# Fitting a nanobody to an ArsR-type helix-turn-helix protein

The target is an HTH arsR-type domain-containing protein from Rickettsiaceae bacterium 4572_127, and the binder is a 124-residue nanobody.

Target sequence: MYSINTNFNVIFKAISYKTRTDILKLISKQNNLCLMDLTEKLKMGKQTLEFHLKILKSAGLIISKRSKEKILLSCNKKQINSCFKEFTKFIN

Starting nanobody: QVQLQESGGGLVQTGGSLRLSCKASGRTSFTYQMAWSRQAPGKQREFVASINWDDGETYYSGSVKGRFTVSRDNAKETVYLQMNDLKPEDSAVYYCAAEVFELFSSSSEGKEYWGRGTQVTVSS

Folding the sequences together gives this model.
């Protein structure tokens, strides 16, 4: 079963909130930001950021990887692009 | 806390195959890497294979590359190790590990959570 059909609602729900699109825009412009960078740039409390990151990670929109001393975040642009491409195909 | 439960171990003949599973439960949202390690009697635990939780990128030790395949099913919170062309040297207790980042840790403090292991025995 291809994951695209099961991902539409999850992905659209994840990006339908301004705070989460702000997070995605920030990490897409500045690849591999660490978690502390996000709290500073977004002026957001840790628990609130954790809540939104959980939603984004569960939707497959964020990639987290260890780089030496830090966990770095990047945007999963391939997943986002694939979702919109397949959704356009789905409704045509 | 992440809890890990391995299954699928057993006795198999040389050249045979086994598929191990590792079910993760608890706070798995910030797991970023899952790994398999193994330990034979009298030897140190050694890395076998790993998979990045988010993009599925895999790594293998040289001794298993080409024979073992690690995969994941994030919806089931499960990681698999498909072991083909098994050799007596592969006999060991196989452990699943999860590396979980602590949000806002100031250092390299990922926590590692380990399962209890599952025995794999390859007979000649």
């Amino acid at each position: 079963m291809y994951s695209i059909n099961t991902n539409f609602n999850v992905i659209f729900k994840a990006i339908s909130y301004k705070t989460r699109t702000d997070i995605l825009k920030l990490i897409s412009k500045q690849n591999n930001l660490c978690l502390m960078d996000l709290t500073e740039k977004l002026k957001m409390g840790k628990q609130t950021l954790e809540f939104h990151l959980k939603i984004l990670k569960s939707a497959g929109l964020i990639i987290s990887k260890r780089s030496k001393e830090k966990i770095l975040l990047s945007c999963n642009k391939k997943q986002i692009n694939s979702c919109f491409k397949e959704f356009t195909k789905f409704i045509n | 806390q992440v809890q890990l439960q391995e299954s699928g171990g057993g006795l198999v003949q040389t050249g045979g195959s086994l598929r191990l599973s590792c079910k993760a439960s608890g706070r798995t949202s910030f797991t970023y890497q899952m790994a398999w390690s193994r330990q034979a009697p009298g030897k140190q635990r050694e890395f076998v294979a790993s998979i990045n939780w988010d993009d599925g990128e895999t790594y293998y030790s040289g001794s298993v590359k080409g024979r073992f395949t690690v995969s994941r099913d994030n919806a089931k919170e499960t990681v698999y190790l498909q072991m083909n062309d098994l050799k007596p040297e592969d006999s060991a207790v196989y452990y699943c590990a999860a590396e979980v980042f602590e949000l806002f840790s100031s250092s390299s403090e990922g926590k590692e959570y380990w399962g209890r292991g599952t025995q794999v025995t390859v007979s000649s």

The site on the target spans helices bearing Leu35, Glu50, Lys54 and Lys57, and strands bearing Ile63, Ser64, Lys65, Arg66 and Ile71. Numbering runs sequentially along each chain and follows no antibody scheme.

Each trial mutates the current lead, the best nanobody so far. All structures and binding changes here are computed predictions, not observations.

## Trial 1

In CDR1, Ser29 rests against target Lys54, while Tyr32 hydrogen-bonds to target Arg66 and touches Ile71. With Ser29 to Glu and Tyr32 to Val, would you expect less or more avid binding?

Prediction: Far more avid, and this becomes the current lead. Val32 fits against target Ser64, Lys65 and Ile71, Phe30 gains target Leu53, and Glu29 only grazes target Lys57. The smaller valine may seat the loop better, though its effect is not isolated.

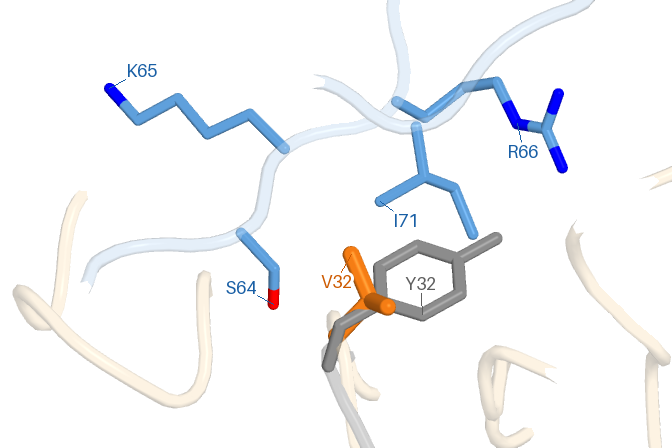
Tyr32 to Val beside target Ser64, Lys65, Arg66 and Ile71, with the old side chain gray, the new orange and the target's residues blue. The close-ups each come from a single predicted structure, whose polar contacts are dashed; some don't hold up in repeat predictions, and the text doesn't count them.

## Trial 2

Binder Arg27 and Asp55 form salt bridges with target Glu50 and Lys65, respectively. Would Arg27 to Lys and Asp55 to Thr leave predicted binding unaffected?

Prediction: No, it drops. Both bridges disappear, although Thr55 keeps a contact with target Ile63. Threonine lacks the charge, and lysine may lack arginine's reach.

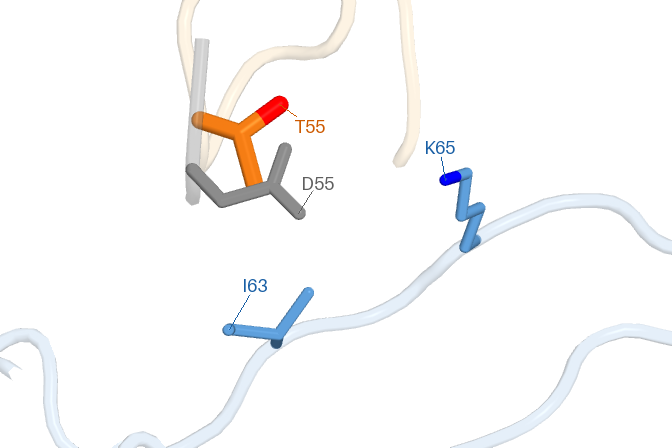
Asp55 to Thr beside target Ile63 and Lys65.

## Trial 3

Binder Val32 lies on the target's strands, while Glu29 and Gln33 skim target Lys57 and Arg66. How might binding shift with Glu29 to Ser, Val32 to Tyr and Gln33 to Arg?

Prediction: It weakens greatly, and the binder cannot be reliably placed. This is the starting sequence plus Arg33, whose charge may be unwelcome near target Arg66.

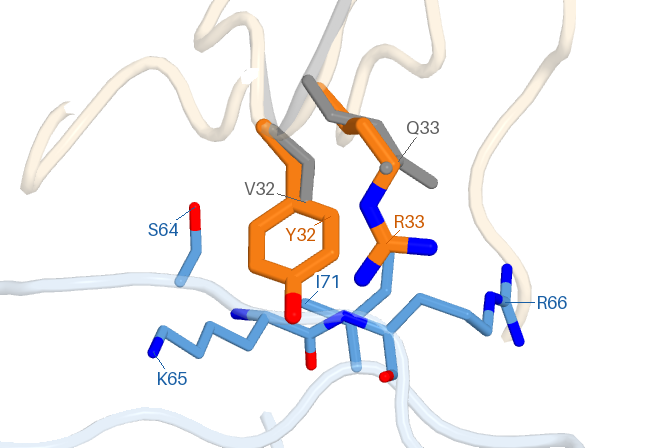
Val32 to Tyr and Gln33 to Arg, overlaid on the lead's pose near target Ser64, Lys65, Arg66 and Ile71.

## Trial 4

Binder Gln33 skims target Arg66. In CDR3, Phe101 touches target Ser64, Ile71 and Leu73, and Phe104 touches target Lys46, Gln47 and Glu50. Are Gln33 to Asp, Phe101 to Arg and Phe104 to Leu likely to reinforce the interaction?

Prediction: No, they undermine it. Asp33 has no stable partner, and Leu104 bonds to target Lys46 through its backbone. Arg101 pairs with target Glu50 as Arg27 loses that bridge, suggesting that the arginines compete.

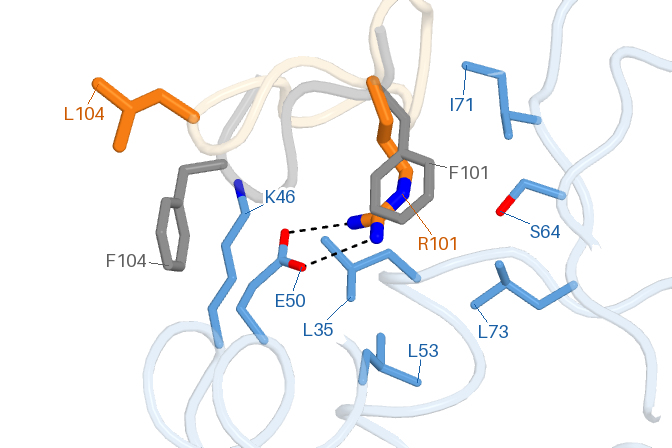
Phe101 to Arg and Phe104 to Leu among target Lys46, Glu50, Ile71 and Leu73.

## Trial 5

Binder Phe30 covers target Glu50, Leu53 and Lys54, Glu99 pairs with target Arg66, and Leu103 meets target Leu35 and Glu50. Do Phe30 to Ile, Glu99 to Ile and Leu103 to Lys improve complementarity?

Prediction: No, binding worsens sharply, with no dependable structure. Removing a salt bridge and bringing charge beside target Leu35 are both plausible costs.

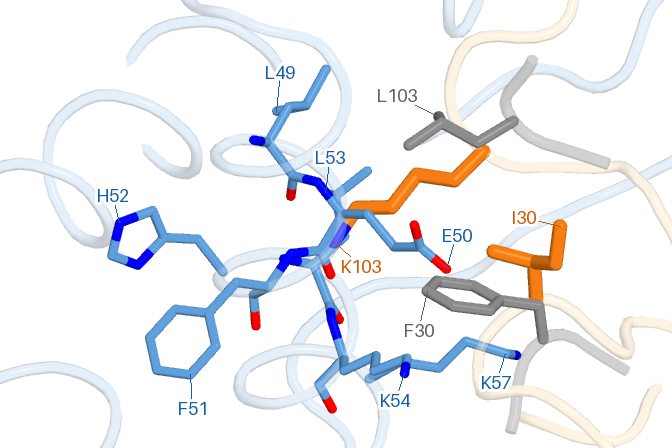
Phe30 to Ile and Leu103 to Lys, overlaid on the lead's pose near target Glu50, Leu53 and Lys54.

## Trial 6

In CDR2, Asn52 and Asp54 hydrogen-bond to the backbone of target Ser64. Asp54 also pairs with target Lys57, as Glu99 does with target Arg66. Should Asn52 to Arg, Asp54 to Ile and Glu99 to Asp give less or more avid binding?

Prediction: Far less avid, and the placement is uncertain. Isoleucine cannot supply aspartate's side-chain hydrogen bonds, and arginine probably suits this basic surface poorly.

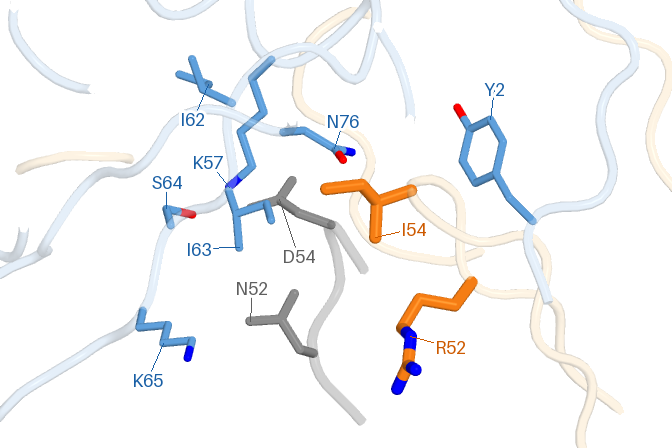
Asp54 to Ile and Asn52 to Arg near target Lys57, Ile63, Ser64 and Lys65.

## Trial 7

The backbone of binder Thr31 bonds to target Lys57, and binder Glu57 pairs with target Lys65. Would predicted binding be unaffected by Thr31 to Tyr and Glu57 to Trp?

Prediction: No, it drops steeply. Tyr31 keeps the backbone bond, but Trp57 finds no lasting contact. The binder shifts and Arg27 loses target Glu50, so lost charge pairing is a likely contributor.

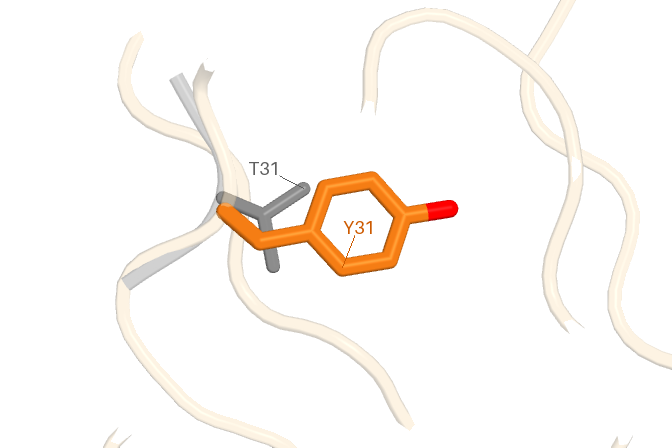
Thr31 to Tyr, with no target residue near enough to draw.

## Trial 8

Binder Asp55 and Glu57 both pair with target Lys65, while Leu103 touches target Leu35 and Glu50. How might binding respond to Asp55 to Glu, Glu57 to Phe and Leu103 to Phe?

Prediction: It weakens greatly, and no trustworthy arrangement emerges. Disturbing both acids around target Lys65 could be responsible, but the three effects cannot be separated.

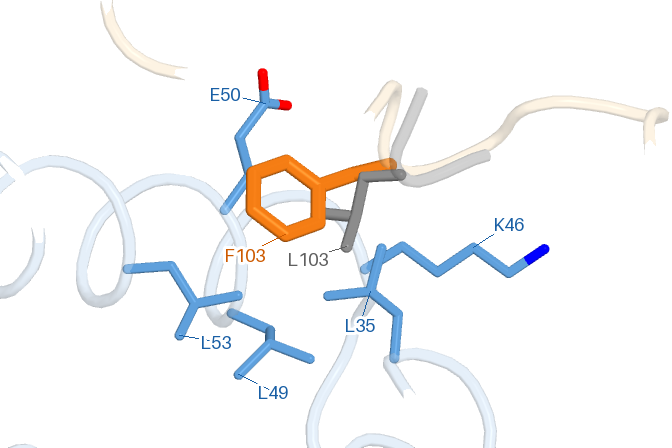
Leu103 to Phe, overlaid on the lead's pose near target Leu35, Leu49, Glu50 and Leu53.

## Trial 9

Binder Asp54 holds target Lys57 and Ser64, while Phe101 and Leu103 cover target Ile71 and Leu35. Is the interaction likely to be reinforced by Asp54 to Tyr, Phe101 to Leu and Leu103 to Ile?

Prediction: No, it is severely undermined, leaving the complex ill defined. The CDR3 positions stay hydrophobic, so losing Asp54's polar network is the readier suspect.

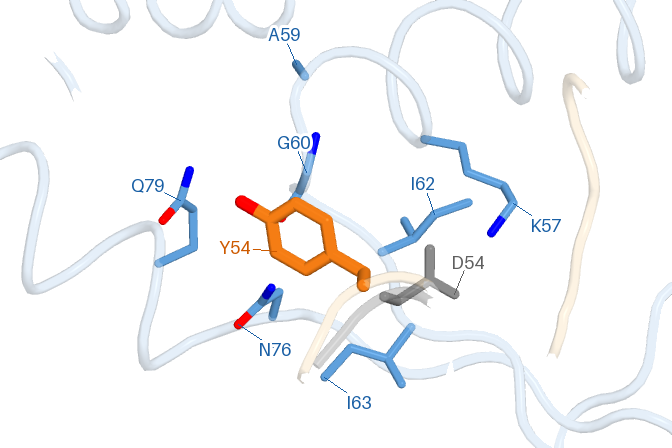
Asp54 to Tyr, overlaid on the lead's pose near target Lys57, Ile62 and Ile63.

## Trial 10

Binder Glu99 forms a salt bridge with target Arg66, and Gly110 brushes target Arg66 and Ile71. Do Glu99 to Leu and Gly110 to Val improve the fit?

Prediction: No, binding worsens. Both new side chains lean on target Arg66, and Val110 also on target Ile71. The added packing apparently fails to repay the lost bridge.

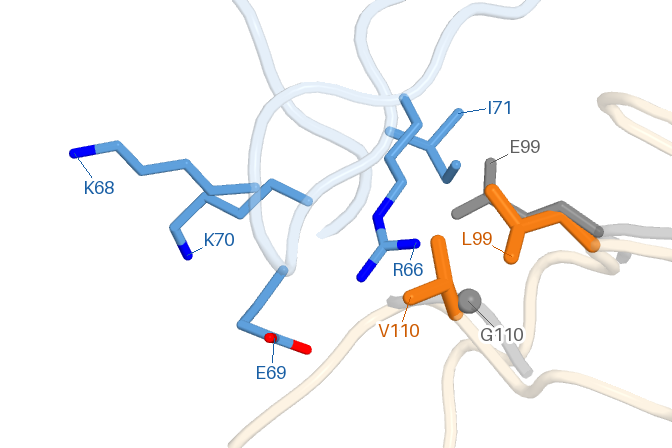
Gly110 to Val and Glu99 to Leu near target Arg66, Glu69 and Ile71.

## Trial 11

Binder Arg27 pairs with target Glu50, Thr31 bonds to target Lys57, and Ser106 grazes target Met36. With Arg27 to Ile, Thr31 to Ser and Ser106 to Lys, do you expect less or more avid binding?

Prediction: Far less avid. Ile27 and Lys106 make no sustained contact, and Ser31 only brushes the target. Losing the salt bridge and hydrogen bond together may loosen CDR1.

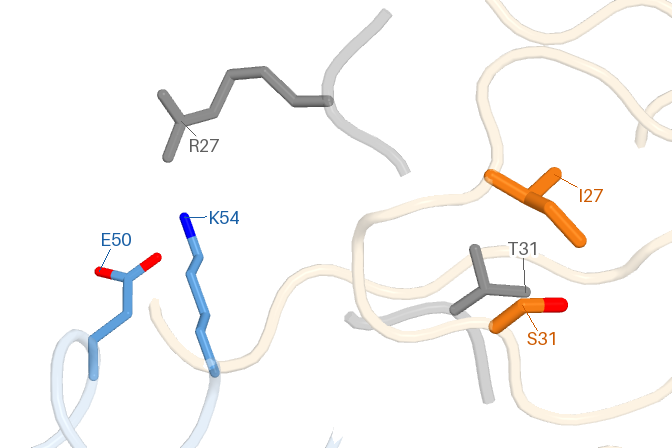
Thr31 to Ser and Arg27 to Ile with target Glu50 and Lys54.

## Trial 12

Binder Val32 sits on the target's strands, Glu57 pairs with target Lys65, and Glu109 bonds to the backbone of target Ile71. Would Val32 to Tyr, Glu57 to Asp and Glu109 to Arg leave predicted binding as it is?

Prediction: No, it drops sharply. Asp57 keeps the bridge and Tyr32 still packs, but Arg109 lands beside target Arg66. Repulsion is a likely cost, and tyrosine's bulk may add to it.

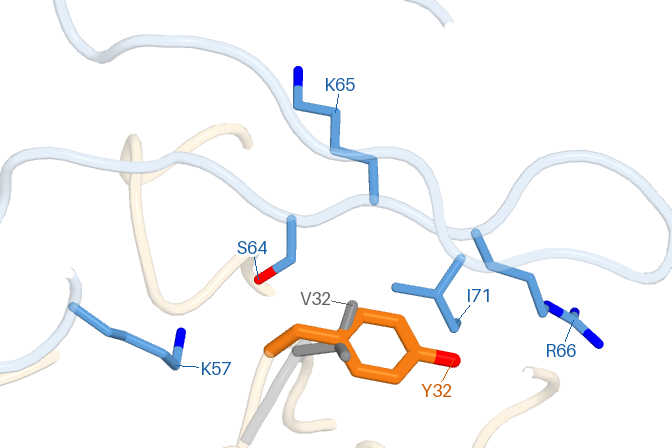
Val32 to Tyr beside target Ser64, Lys65, Arg66 and Ile71.

## Trial 13

Binder Asn52 bonds to target Ser64, Glu99 pairs with target Arg66, and Leu103 meets target Leu35. How might binding shift with Asn52 to Tyr, Glu99 to Met and Leu103 to Ala?

Prediction: It weakens greatly, with no credible placement. Tyrosine may crowd the strand, while methionine removes a charge and alanine offers little hydrophobic surface.

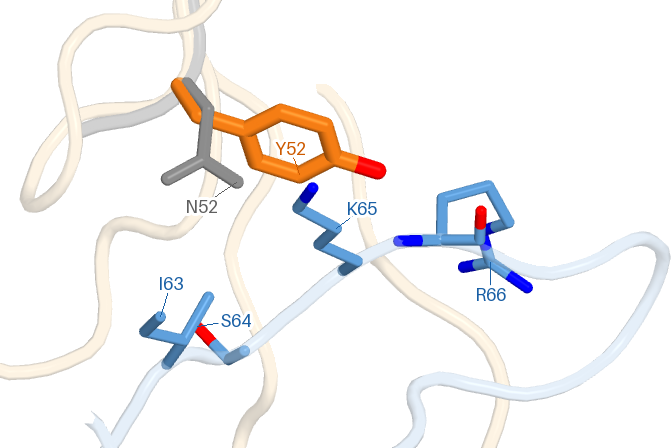
Asn52 to Tyr, overlaid on the lead's pose near target Ile63, Ser64, Lys65 and Arg66.

## Trial 14

Binder Glu29 grazes target Lys57, Phe101 touches target Ser64, Ile71 and Leu73, and Leu103 meets target Leu35 and Glu50. Are Glu29 to Ser, Phe101 to Ile and Leu103 to Phe likely to reinforce the interaction?

Prediction: Yes, and the variant becomes the current lead. Ser29 returns to target Lys54, Ile101 keeps target Ile71, and Phe103 adds target Leu53, although Arg27 loses its bridge. An aromatic ring may serve better at 103, against the helical leucines. Phe103 also appears in trial 8, which suggests that its companions matter.

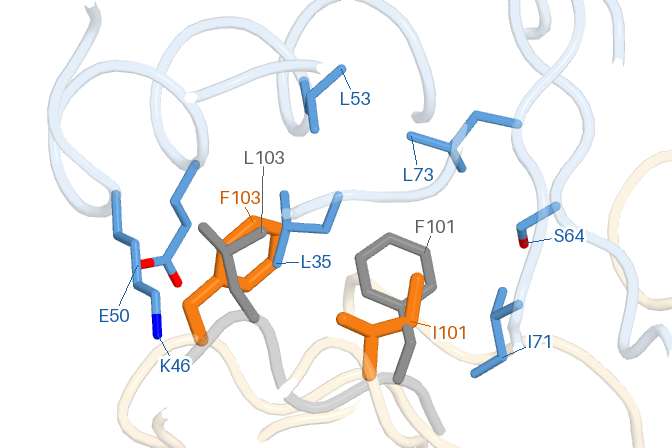
Leu103 to Phe and Phe101 to Ile among target Leu35, Glu50, Leu53 and Ile71.

## Trial 15

Binder Asp54 engages target Lys57 and Ser64, Glu57 pairs with target Lys65, and Ser106 has no regular partner. Do Asp54 to Tyr, Glu57 to Gln and Ser106 to Asp improve complementarity?

Prediction: No, binding is far worse and the geometry unresolved. CDR2 gives up two acids facing target lysines, which probably explains the loss.

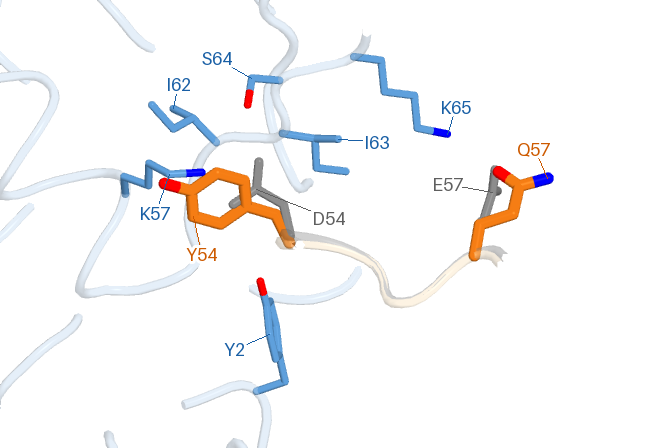
Asp54 to Tyr and Glu57 to Gln, overlaid on the lead's pose near target Lys57, Ser64 and Lys65.

## Trial 16

Binder Ser106 has no regular partner, Ser107 skims target Met36, and Ser108 touches target Cys34 and Leu35. Should Ser106 to Asp, Ser107 to Asn and Ser108 to Gly give less or more avid binding?

Prediction: About equally avid, so the current lead stays. Asn107 rests on target Met36, and Gly108 bonds backbone to backbone with target Ile71. This stretch seems to tolerate small or polar replacements.

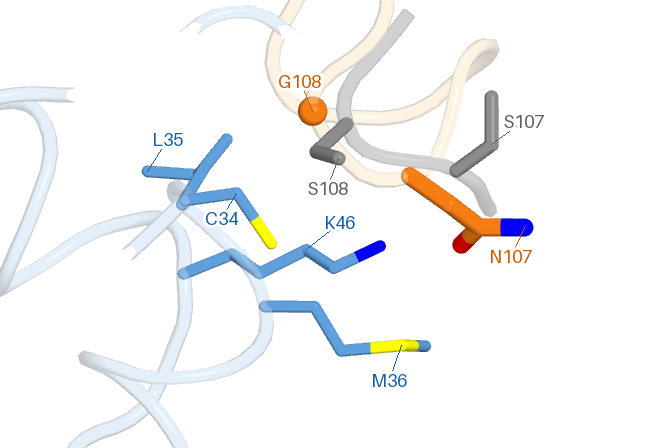
Ser108 to Gly and Ser107 to Asn near target Cys34, Leu35 and Met36.

## Trial 17

Binder Gln33 skims target Arg66, Glu99 forms a salt bridge with it, and Val100 makes no consistent contact. Would Gln33 to Asp, Glu99 to Leu and Val100 to Ser leave predicted binding unaffected?

Prediction: No, it rises, and this becomes the current lead. Asp33 takes over the bridge, Leu99 lies against target Arg66 and Ile71, and Ser100 stays unengaged. Arg27 also regains target Glu50. Asp33 and Leu99 appear separately in the setbacks of trials 4 and 10, so they may work as a pair, one supplying charge and the other packing.

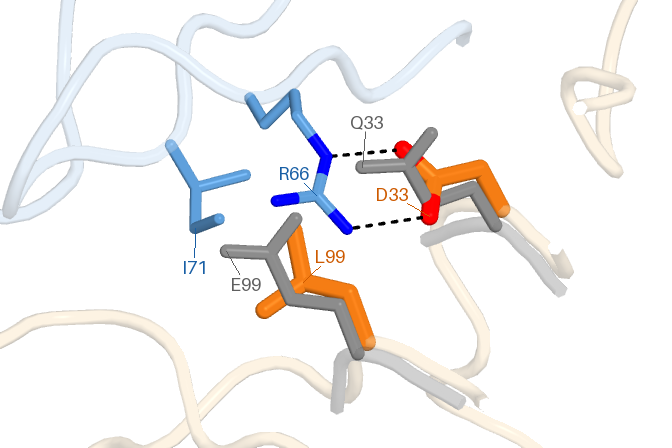
Glu99 to Leu and Gln33 to Asp beside target Arg66 and Ile71.

## Trial 18

Binder Leu99 touches target Arg66 and Ile71, Ser108 grazes target Glu69, and Glu109 now bonds to the backbones of target Leu35, Met36 and Ile71. How might binding respond to Leu99 to Phe, Ser108 to Gly and Glu109 to Arg?

Prediction: It weakens. Phe99 keeps leucine's partners, and Gly108 makes only glancing contact. Arg109 pairs with target Glu69, apparently a poor exchange for glutamate's hydrogen bonds.

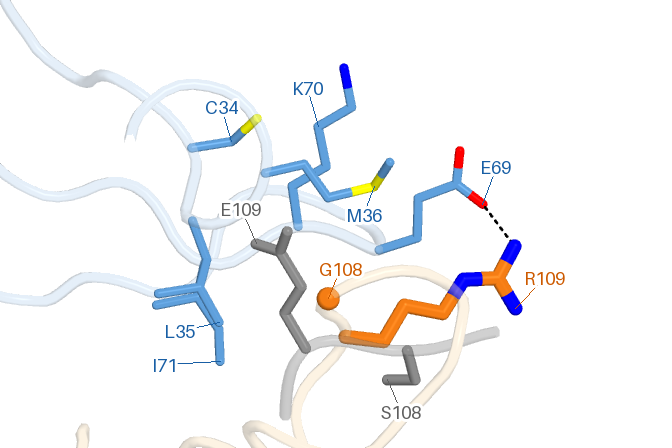
Glu109 to Arg and Ser108 to Gly near target Leu35, Met36, Glu69 and Ile71.

## Trial 19

Binder Asp54 holds target Lys57 and Ser64, Glu102 brushes target Leu35, and Phe103 covers target Leu35, Leu49, Glu50 and Leu53. Is reinforcement likely from Asp54 to Ile, Glu102 to Phe and Phe103 to Tyr?

Prediction: No, binding is severely undermined, with no reliable complex. Losing Asp54 is again a plausible cause, and tyrosine's hydroxyl may sit poorly among leucines.

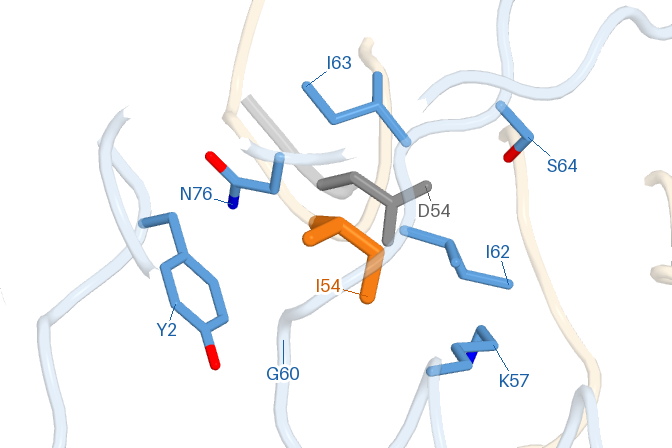
Asp54 to Ile near target Lys57, Ile63 and Ser64.

## What this target wants

The best design comes from trial 17 and is predicted to bind far better than the start. Its net mutations are Tyr32 to Val, Gln33 to Asp, Glu99 to Leu, Val100 to Ser, Phe101 to Ile and Leu103 to Phe.

Final nanobody: QVQLQESGGGLVQTGGSLRLSCKASGRTSFTVDMAWSRQAPGKQREFVASINWDDGETYYSGSVKGRFTVSRDNAKETVYLQMNDLKPEDSAVYYCAALSIEFFSSSSEGKEYWGRGTQVTVSS

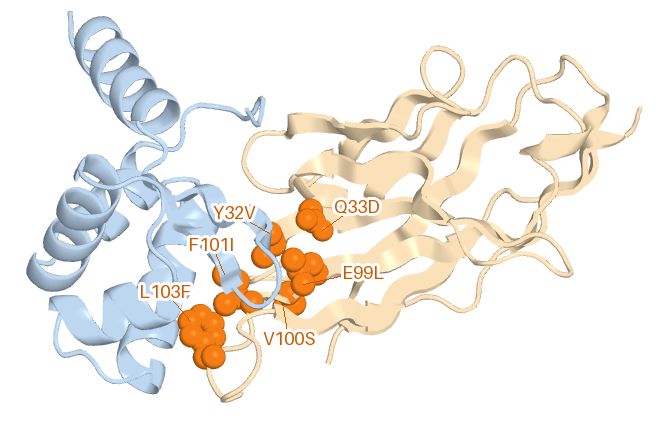
The final complex, with the target pale blue, the binder pale orange and side chains that differ from the start as orange spheres.

Every trial combines mutations, so preferences at single positions remain inferences. The predictions favor acids facing the target's basic residues: binder Asp54 at Lys57, Asp55 and Glu57 at Lys65, and Asp33 and Glu112 at Arg66. They also favor hydrogen bonds to the target's backbone from binder Asn52, Asp54 and Glu109. Binder Arg27 complements target Glu50, though one improvement occurs without that bridge.

For packing, the predictions favor aliphatic side chains at binder positions 32, 99 and 101 around target Ile71, and phenylalanines at 30, 103 and 104 against the target's helices.

They disfavor replacing binder Asp54 with a hydrophobic or aromatic residue, stripping the other CDR2 acids, putting arginine at 109, and removing the acid at 99 without offering target Arg66 another.